An arginine projects from one of the target's helices toward the binder, offering a positive charge for acidic side chains to pair with and a long stem for an aromatic ring to lean on. The target is an OmpR/PhoB-type domain-containing protein from Acidihalobacter, and the binder is a helical minibinder of 91 residues. All structures and binding outcomes here are computational estimates, and none has been measured.

Target sequence: MQLLLLSEPNQPAARLQTSLRSRSESVHEFPWPQADDGTEWPATEAAILCGRDDRVVACVATTRARIGKAALVVVAPLSHAGRLAALEHGADDCLPDDVHGQQLHQRLLALQAVSPTALHDGHCVVGDLRVGLSSVDVWRDGRHLNLGVREYQLLRLLALNADRTISRGELVERVWGTEADPNDNVLDVYVHRLRGKMDKPFPKPLIQTVRGIGYRLADD

Starting binder: SLNSQIYDLIDFGLEVIFKNPKVRNRKNLAMFRFYADELKKAMKKMSDKDKKELLKKLEKHKEEHEKGKISPMLALFLFKEVFIEYIRKFN

Predicted complex (target, then binder):
């Protein structure tokens, strides 16, 4: 991972640099950016802004502008207002100045992870499936699907949590509440109906059974 | 159950991301899901009293957002701050 480490002048982030390099990271350290200072940073996958207080927040917008869509994490003991301002100006996360290298690495990996869920205006998208969140409209490969209320509620939960397995118990409670008979297989009946509308007519199934656990919506 | 009500509030946060252009991006989704997953692990160690406190805090922020008192960005920030509080307390 190509990392850009931005530290206060005369305050090098030696602890973080050592910790990041022990994980085979390529780390390039620079001072905090100044507006229009002409400094060229190497291409980066992620940037880390290091500071000792809220003053580092003034650098967030400039850093975001220079790194484009790359991950940006602030490492500093920010106030509550400082953390909010950092996020508003383009930071993706804020961590305390004593963050362990493992925790920082986990945040960077989460920010780098490829999401199978495409982000669209008011919809969840999984493969060629589009699930409306404000409307109850559902499409598969551009074809509108006519779902019942419980079928839509089930699909919506799976789509909001795409690629995650939801247990049978959670699905039953969240869709049917206390209405479901615990000896009833209502979930399996509705999964079957839903599959008949959105999976069986199409080449690739999206509703996955996780044996002994529950169900998952995924474009595997 | 208290778990199901908290899960509904987590899903409300996800809907805020999908419905609001200013916060609709892969990084917000990734970080919100990361903290939500850590919260779910912490919930295994929480009493019903702790879960009721967590639920009340999240419900307050949801209600403030639905009433237009706080922006989508602020709502997501406050949700994540509550998640972090309880993750630290129980992890």
């Amino acid at each position: 991972m190509q990392l850009l480490l931005l530290s206060e002048p005369n305050q090098p982030a030696a602890r973080l640099q050592t910790s990041l390099r022990s994980r085979s990271e390529s780390v390039h350290e620079f001072p905090w950016p100044q507006a229009d200072d002409g400094t060229e940073w190497p291409a980066t996958e992620a940037a880390i802004l290091c500071g000792r207080d809220d003053r580092v927040v003034a650098c967030v917008a400039t850093t975001r502008a220079r790194i484009g869509k790359a991950a940006l994490v602030v490492v500093a003991p920010l106030s509550h207002a400082g953390r909010l301002a950092a996020l508003e100006h383009g930071a993706d996360d804020c961590l305390p100045d004593d963050v362990h290298g493992q925790q920082l690495h986990q945040r960077l990996l989460a920010l780098q992870a490829v999401s199978p869920t495409a982000l669209h205006d008011g919809h969840c998208v999984v493969g060629d499936l589009r699930v409306g969140l404000s409307s109850v409209d559902v499409w598969r490969d551009g074809r509108h699907l006519n779902l019942g209320v419980r079928e839509y509620q089930l699909l919506r939960l799976l789509a909001l949590n795409a690629d995650r397995t939801i247990s049978r118990g959670e699905l039953v409670e969240r869709v049917w509440g206390t209405e479901a008979d615990p000896n009833d297989n209502v979930l399996d009946v509705y999964v079957h109906r839903l599959r008949g509308k959105m999976d069986k007519p199409f080449p690739k199934p999206l509703i996955q059974t996780v044996r002994g656990i529950g169900y998952r919506l995924a474009d595997d | 159950s208290l778990n199901s009500q908290i899960y509904d509030l987590i899903d409300f946060g996800l809907e805020v991301i999908f419905k609001n252009p200013k916060v609709r991006n892969r990084k917000n989704l990734a970080m919100f899901r990361f903290y939500a997953d850590e919260l779910k692990k912490a919930m295994k160690k929480m009493s019903d009293k702790d879960k009721k406190e967590l639920l009340k805090k999240l419900e307050k922020h949801k209600e403030e957002h639905e009433k237009g008192k706080i922006s989508p960005m602020l709502a997501l920030f406050l949700f994540k701050e509550v998640f972090i509080e309880y993750i630290r307390k129980f992890n």

That arginine is the target's Arg174, which forms salt bridges with Asp8 and Asp11 on the binder's first helix. The binder's second helix runs past target Asp93, Arg107 and Leu111, and its fourth lies against target His80, Arg83 and Leu84. Each candidate adds mutations to the working design, the best binder so far, and is compared with it.

## Candidate 1: positions 26, 33 and 77

Arg26 to Lys, Arg33 to Glu and Phe77 to Trp give a binder predicted to bind much more weakly. The arginines originally hydrogen-bond to the target backbone at Ser115 and Leu160, while Phe77 rests on target His80, Arg83, Leu84 and Leu87. Glu cannot donate such a bond, and Trp may be too bulky. No reliable complex emerges, however, so the new contacts are unknown.

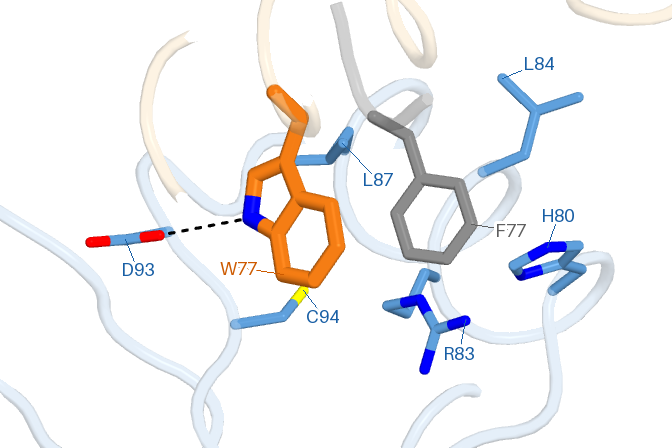
Phe77 to Trp beside target His80, Arg83, Leu84 and Leu87, with the old side chain gray, the new one orange and the target's residues blue. Here and below, any dashes link polar atoms that lie close in one sampled model; a bond that most other predictions lack is treated as absent in the text.

## Candidate 2: positions 24, 77 and 78

With Arg24 to Met, Phe77 to Leu and Leu78 to Pro, the candidate ranks far lower and cannot be placed with confidence. Met gives up the charge that pairs loop residue 24 with target Asp121, and Leu offers less packing surface than Phe. Leu78 only grazes target His80, but proline there could disrupt the fourth helix.

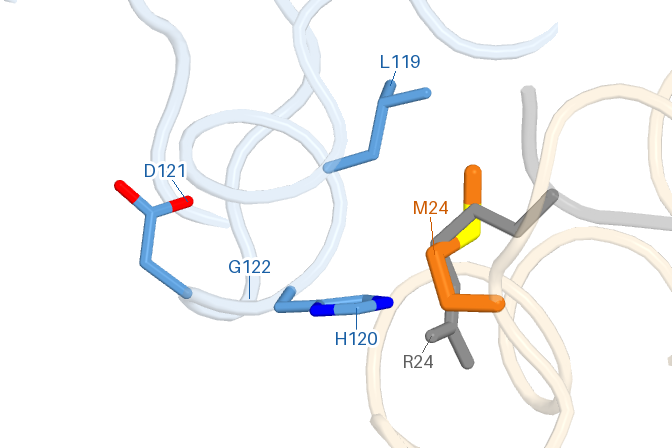
Arg24 to Met near target Leu119, His120 and Asp121.

## Candidate 3: positions 18, 33 and 40

Phe18 to Tyr, Arg33 to Met and Lys40 to Trp are expected to reduce affinity sharply. Phe18 sits among target Leu119, Cys124, Leu133 and Leu160, oily surroundings that may not suit a hydroxyl. Met33 cannot donate arginine's hydrogen bond, and Lys40 merely brushes target Asn161. Without a dependable model of the complex, the cause stays open.

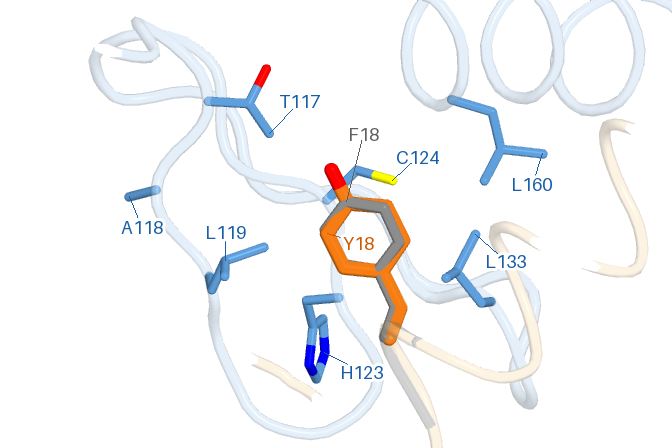
Phe18 to Tyr, laid onto the earlier pose, among target Leu119, Cys124, Leu133 and Leu160.

## Candidate 4: positions 4 and 73

The pairing of Ser4 to Met with Met73 to Phe is predicted to bind far worse. Ser4 hydrogen-bonds to target Glu173, and Met73 lies against target Glu88. The mutations remove a hydroxyl from the first helix and put a rigid ring beside an acid on the fourth, but the pose is too uncertain to show which matters.

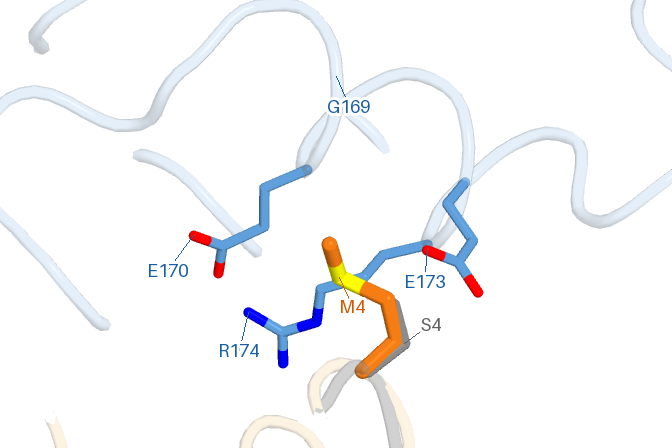
Ser4 to Met, overlaid on the earlier pose, by target Glu170, Glu173 and Arg174.

## Candidate 5: positions 24 and 27

Arg24 to Gln and Lys27 to Ile rank far lower together, leaving no trustworthy binding mode. Gln cannot keep the salt bridge to target Asp121. Lys27, early in the second helix, reaches past target Asp92 and Leu111 to bond with the backbone of target Lys69, which Ile cannot do. Losing positive charges near these aspartates plausibly hurts.

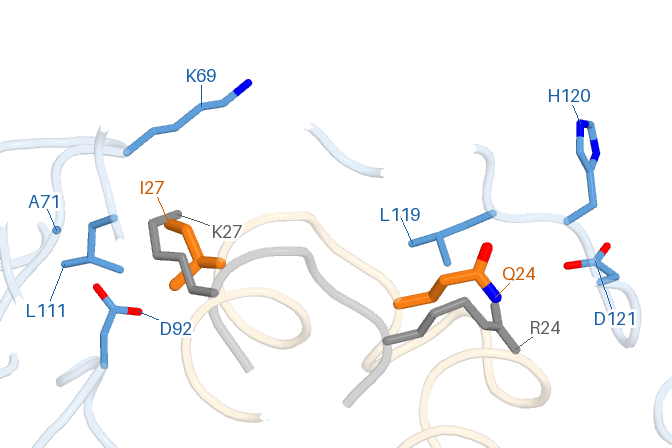
Lys27 to Ile and Arg24 to Gln, with target Lys69, Asp92, Leu111 and Asp121.

## Candidate 6: positions 14, 29 and 34

Much weaker binding is predicted for Leu14 to Asp, Leu29 to Ile and Phe34 to Met. The original side chains make nonpolar contacts with the target: Leu14 with Leu160, Leu29 with Leu119, and Phe34 with Arg107 and Ala110. Asp brings charge with little carbon to pack, and the others change shape. No convincing pose is available to separate these effects.

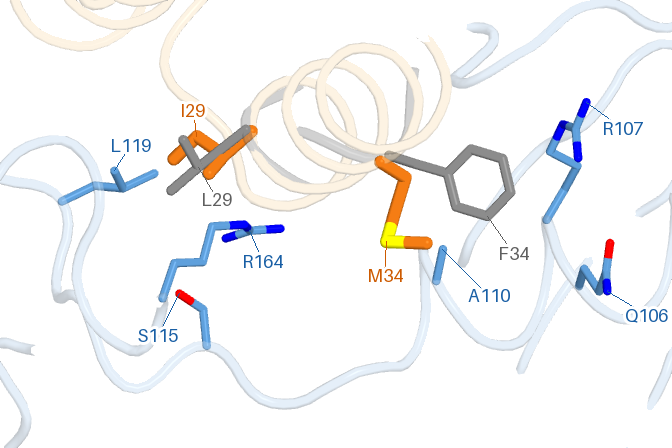
Phe34 to Met and Leu29 to Ile, set on the earlier pose, near target Arg107, Ala110 and Leu119.

## Candidate 7: positions 1, 31 and 77

Combining Ser1 to Lys, Met31 to Trp and Phe77 to Met is expected to reduce affinity greatly, and the binder's placement becomes uncertain. Ser1 hydrogen-bonds to target Glu173. Flexible Met31 fits against target Asp93, Ala110 and Leu111, where Trp may lack room, and Met77 removes the ring from the patch around target Leu84.

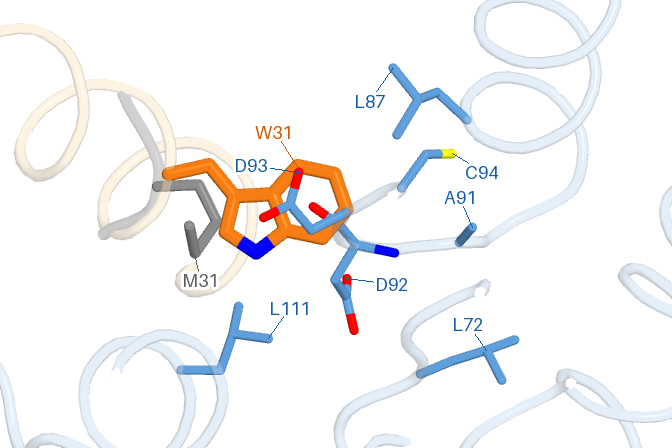
Met31 to Trp, placed on the earlier pose, near target Asp92, Asp93 and Leu111.

## Candidate 8: positions 7, 27 and 29

A binder carrying Tyr7 to Glu, Lys27 to Arg and Leu29 to Ile is predicted to bind far worse. Tyr7 lies across target Glu170 and Arg174, so Glu sacrifices a ring and might repel Glu170. The other mutations keep their chemistry but alter the shapes facing target Asp92 and Leu119. The complex is too poorly defined to test these ideas.

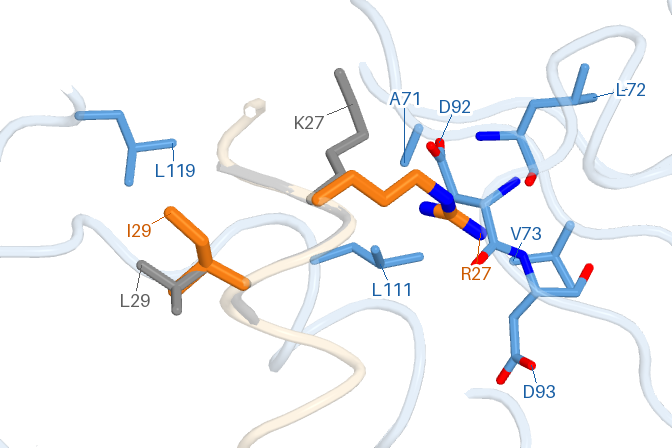
Lys27 to Arg and Leu29 to Ile, overlaid on the earlier pose, with target Asp92, Leu111 and Leu119.

## Candidate 9: positions 27 and 33

Lys27 to Gln with Arg33 to Ser ranks far lower, again without a credible pose. Both originals sit near like charges on the target, Arg64 and Arg164 respectively, so neutral replacements might seem helpful. Yet both also pack and bond to the target backbone, and shorter side chains may lose more than they relieve.

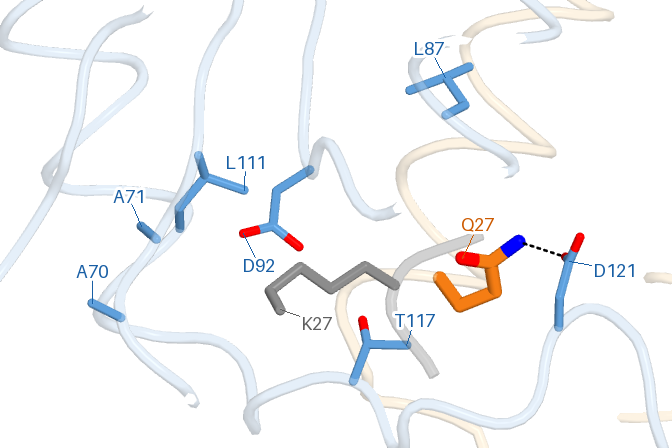
Lys27 to Gln near target Ala71, Asp92 and Leu111.

## Candidate 10: positions 19, 24 and 38

Lys19 to Arg, Arg24 to Lys and Glu38 to Ala are expected to enhance affinity, and all three enter the working design. Lys19 simply rests on target Leu133, whereas Arg19 also hydrogen-bonds to its backbone and to Ser134, despite the like charge of nearby target Arg156. Lys24 keeps the salt bridge to target Asp121 and adds a bond to the backbone of His120.

Position 38 has no lasting target contact before or after, and binder Arg26 loses its packing against target Leu119. The new hydrogen bonds plausibly explain the gain, though no mutation is tested alone.

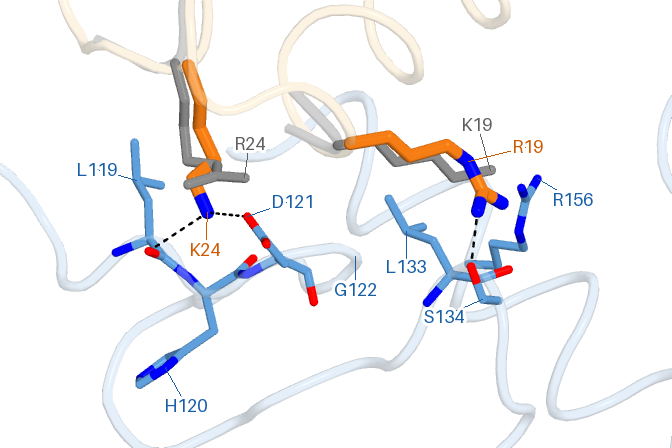
Arg24 to Lys and Lys19 to Arg, with target His120, Asp121, Leu133 and Ser134.

## Candidate 11: positions 7, 21 and 27

Predicted binding is far weaker after Tyr7 to Gln, Pro21 to Ala and Lys27 to Pro, and no pose is dependable. Gln removes the ring beside target Arg174, while Pro21 hardly reaches target Asp121. In the working design, Lys27 now forms a salt bridge with target Asp92 and bonds to the backbone of Lys69 and Ala70. Proline offers neither interaction and may distort the helix.

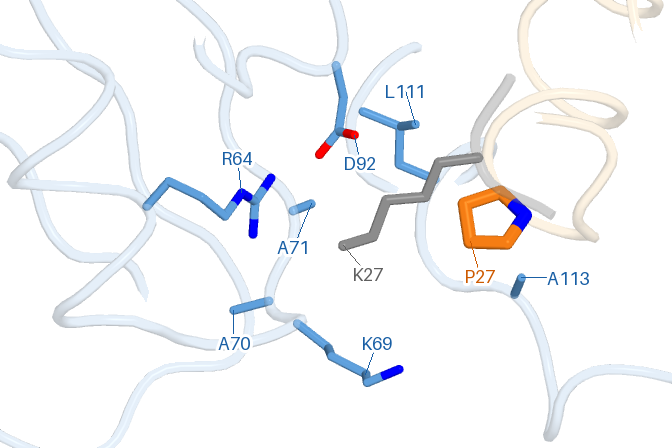
Lys27 to Pro, laid onto the earlier pose, near target Lys69, Ala70 and Asp92.

## Candidate 12: positions 4 and 27

Ser4 to Met plus Lys27 to Arg is predicted to bind worse. Met4 trades the hydrogen bond to target Glu173 for broader packing along Glu170, Glu173 and Arg174. Arg27 keeps lysine's interactions, still sits near target Arg64, and adds contact with Ala71. Elsewhere, binder Leu74 loses touch with target Leu84. These changes do not clearly account for the decline.

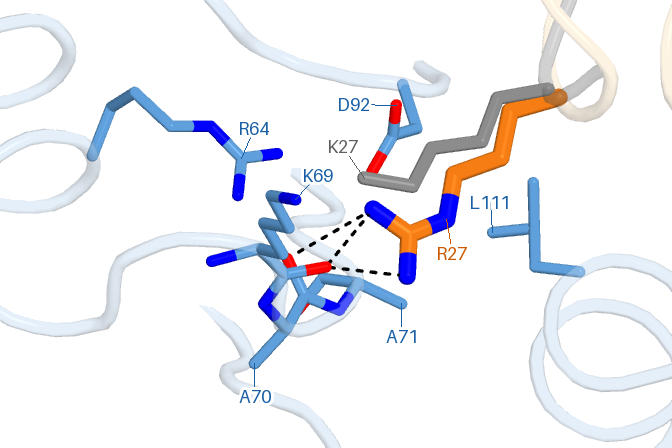
Lys27 to Arg among target Arg64, Lys69, Ala71 and Asp92.

## Candidate 13: positions 26 and 31

The candidate with Arg26 to Lys and Met31 to Tyr ranks far lower. Arg26 only skims target Val114 and Pro116, while Met31 nestles against target Asp93 and Leu111. Neither replacement holds a stable contact, and the whole binder shifts. It picks up contacts with target Val114 and Gly122, but binder Phe18 and Lys24 leave target Leu119, and Asp11 leaves target Leu160. As with Trp31, a large ring may not fit.

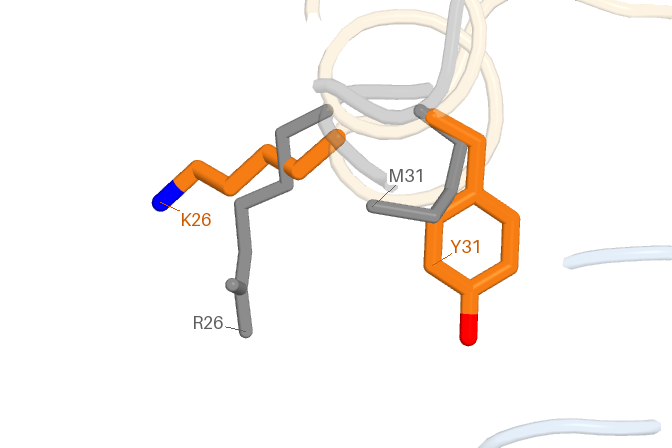
Met31 to Tyr and Arg26 to Lys, with the old binder laid onto the new pose and no target residue close enough to draw.

## Candidate 14: positions 14 and 27

Leu14 to Phe and Lys27 to Arg are expected to reduce affinity substantially. Leu14 sits against target Leu160, but the larger Phe makes only glancing contact with Leu160 and Asn161. Arg27 behaves as in candidate 12. The steeper decline here suggests that a rigid ring suits position 14 poorly, although the candidates also differ at position 4.

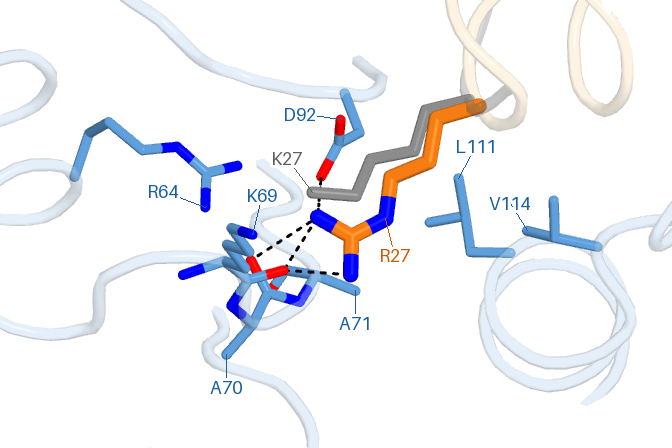
Lys27 to Arg beside target Arg64, Ala70, Asp92 and Leu111.

## Candidate 15: positions 7 and 37

With Tyr7 to Val and Asp37 to Glu, the binder is predicted to bind much more weakly and has no well-defined placement. Val probably cannot cover target Glu170 and Arg174 as tyrosine does. Glu37 retains the charge that pairs with target Arg164, but its extra length may upset that salt bridge.

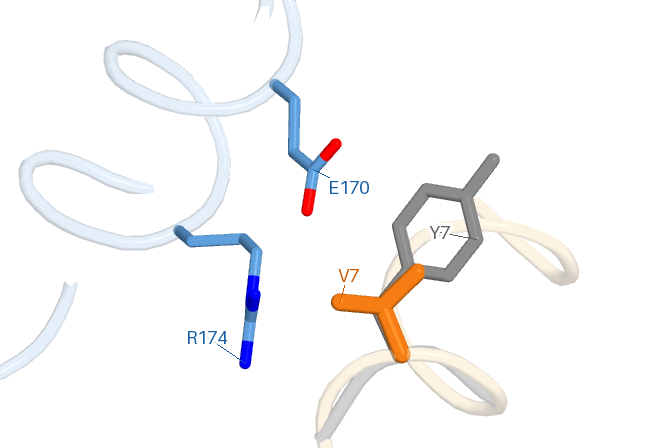
Tyr7 to Val, set on the earlier pose, by target Glu170 and Arg174.

## Candidate 16: positions 4 and 14

Ser4 to Met and Leu14 to Lys are predicted to make the binder bind more tightly, and both join the working design. Met4 again exchanges serine's hydrogen bond for packing on target Glu170, Glu173 and Arg174. Lys14 preserves leucine's contact with target Leu160 and adds a hydrogen bond to Asn161. A flexible stem with a polar tip may serve both neighbors in a way that Asp and Phe cannot.

Elsewhere, binder Phe18 gains contact with target Thr117, and Arg33 moves its backbone bond from target Leu160 to Ala162. Binder Lys24 and Tyr35 lose their hydrogen bonds to target His120 and Arg107. Met4 also appears in two lower-ranked candidates, so its effect is uncertain and the credit belongs to the pair.

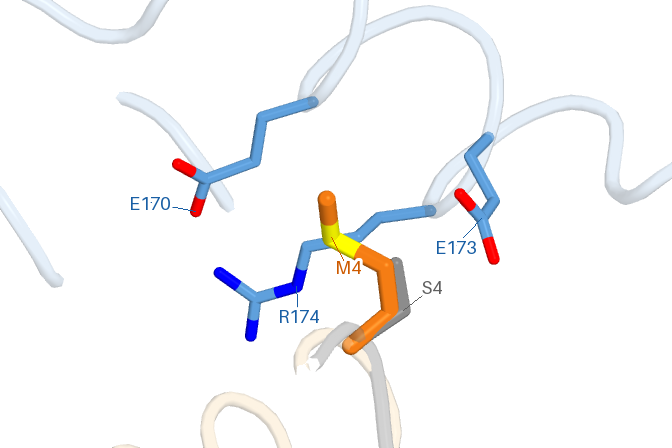
Ser4 to Met against target Glu170, Glu173 and Arg174.

## The resulting design

Candidate 16 is the best overall, with a confidently modeled interface and far better predicted binding than the start. It carries Ser4 to Met, Leu14 to Lys, Lys19 to Arg, Arg24 to Lys and Glu38 to Ala.

Final binder: SLNMQIYDLIDFGKEVIFRNPKVKNRKNLAMFRFYADALKKAMKKMSDKDKKELLKKLEKHKEEHEKGKISPMLALFLFKEVFIEYIRKFN

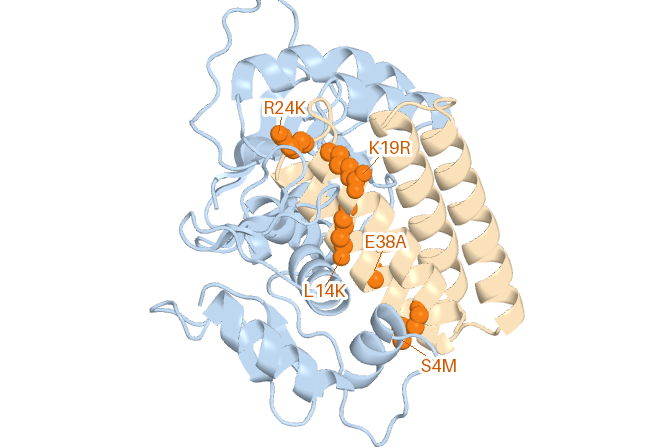
The whole final complex, with the target pale blue, the binder pale orange and the side chains that differ from the start as orange spheres.

## What this target wants

On the binder's first helix, the predictions favor Tyr7, Asp8 and Asp11 around target Arg174, with Met4 accepted alongside, and Glu15 paired with target Arg156. Phe18 fills the nonpolar patch around target Leu119 and Leu133. Long side chains with hydrogen-bonding tips suit positions 14 and 19, reaching target Asn161 and Ser134, and loop position 24 appears to need a positive charge for target Asp121.

On the second helix, the favored design keeps Lys27 by target Asp92, slender Met31 against target Leu111, Phe34 on target Arg107, and Arg33 and Asp37 by target Arg164. On the fourth, Phe77 covers target Leu84 and Leu87, while binder Lys80 and Glu81 pair with target Asp93 and Arg83.

The predictions argue against bulky rings at positions 14 and 31, proline within helices, and loss of the positive charge at 24. Every candidate that replaces Tyr7, Lys27, Arg33 or Phe77 also ranks lower. Because the mutations always come in groups, these are patterns to follow with caution, and they do not establish the effect of any single residue.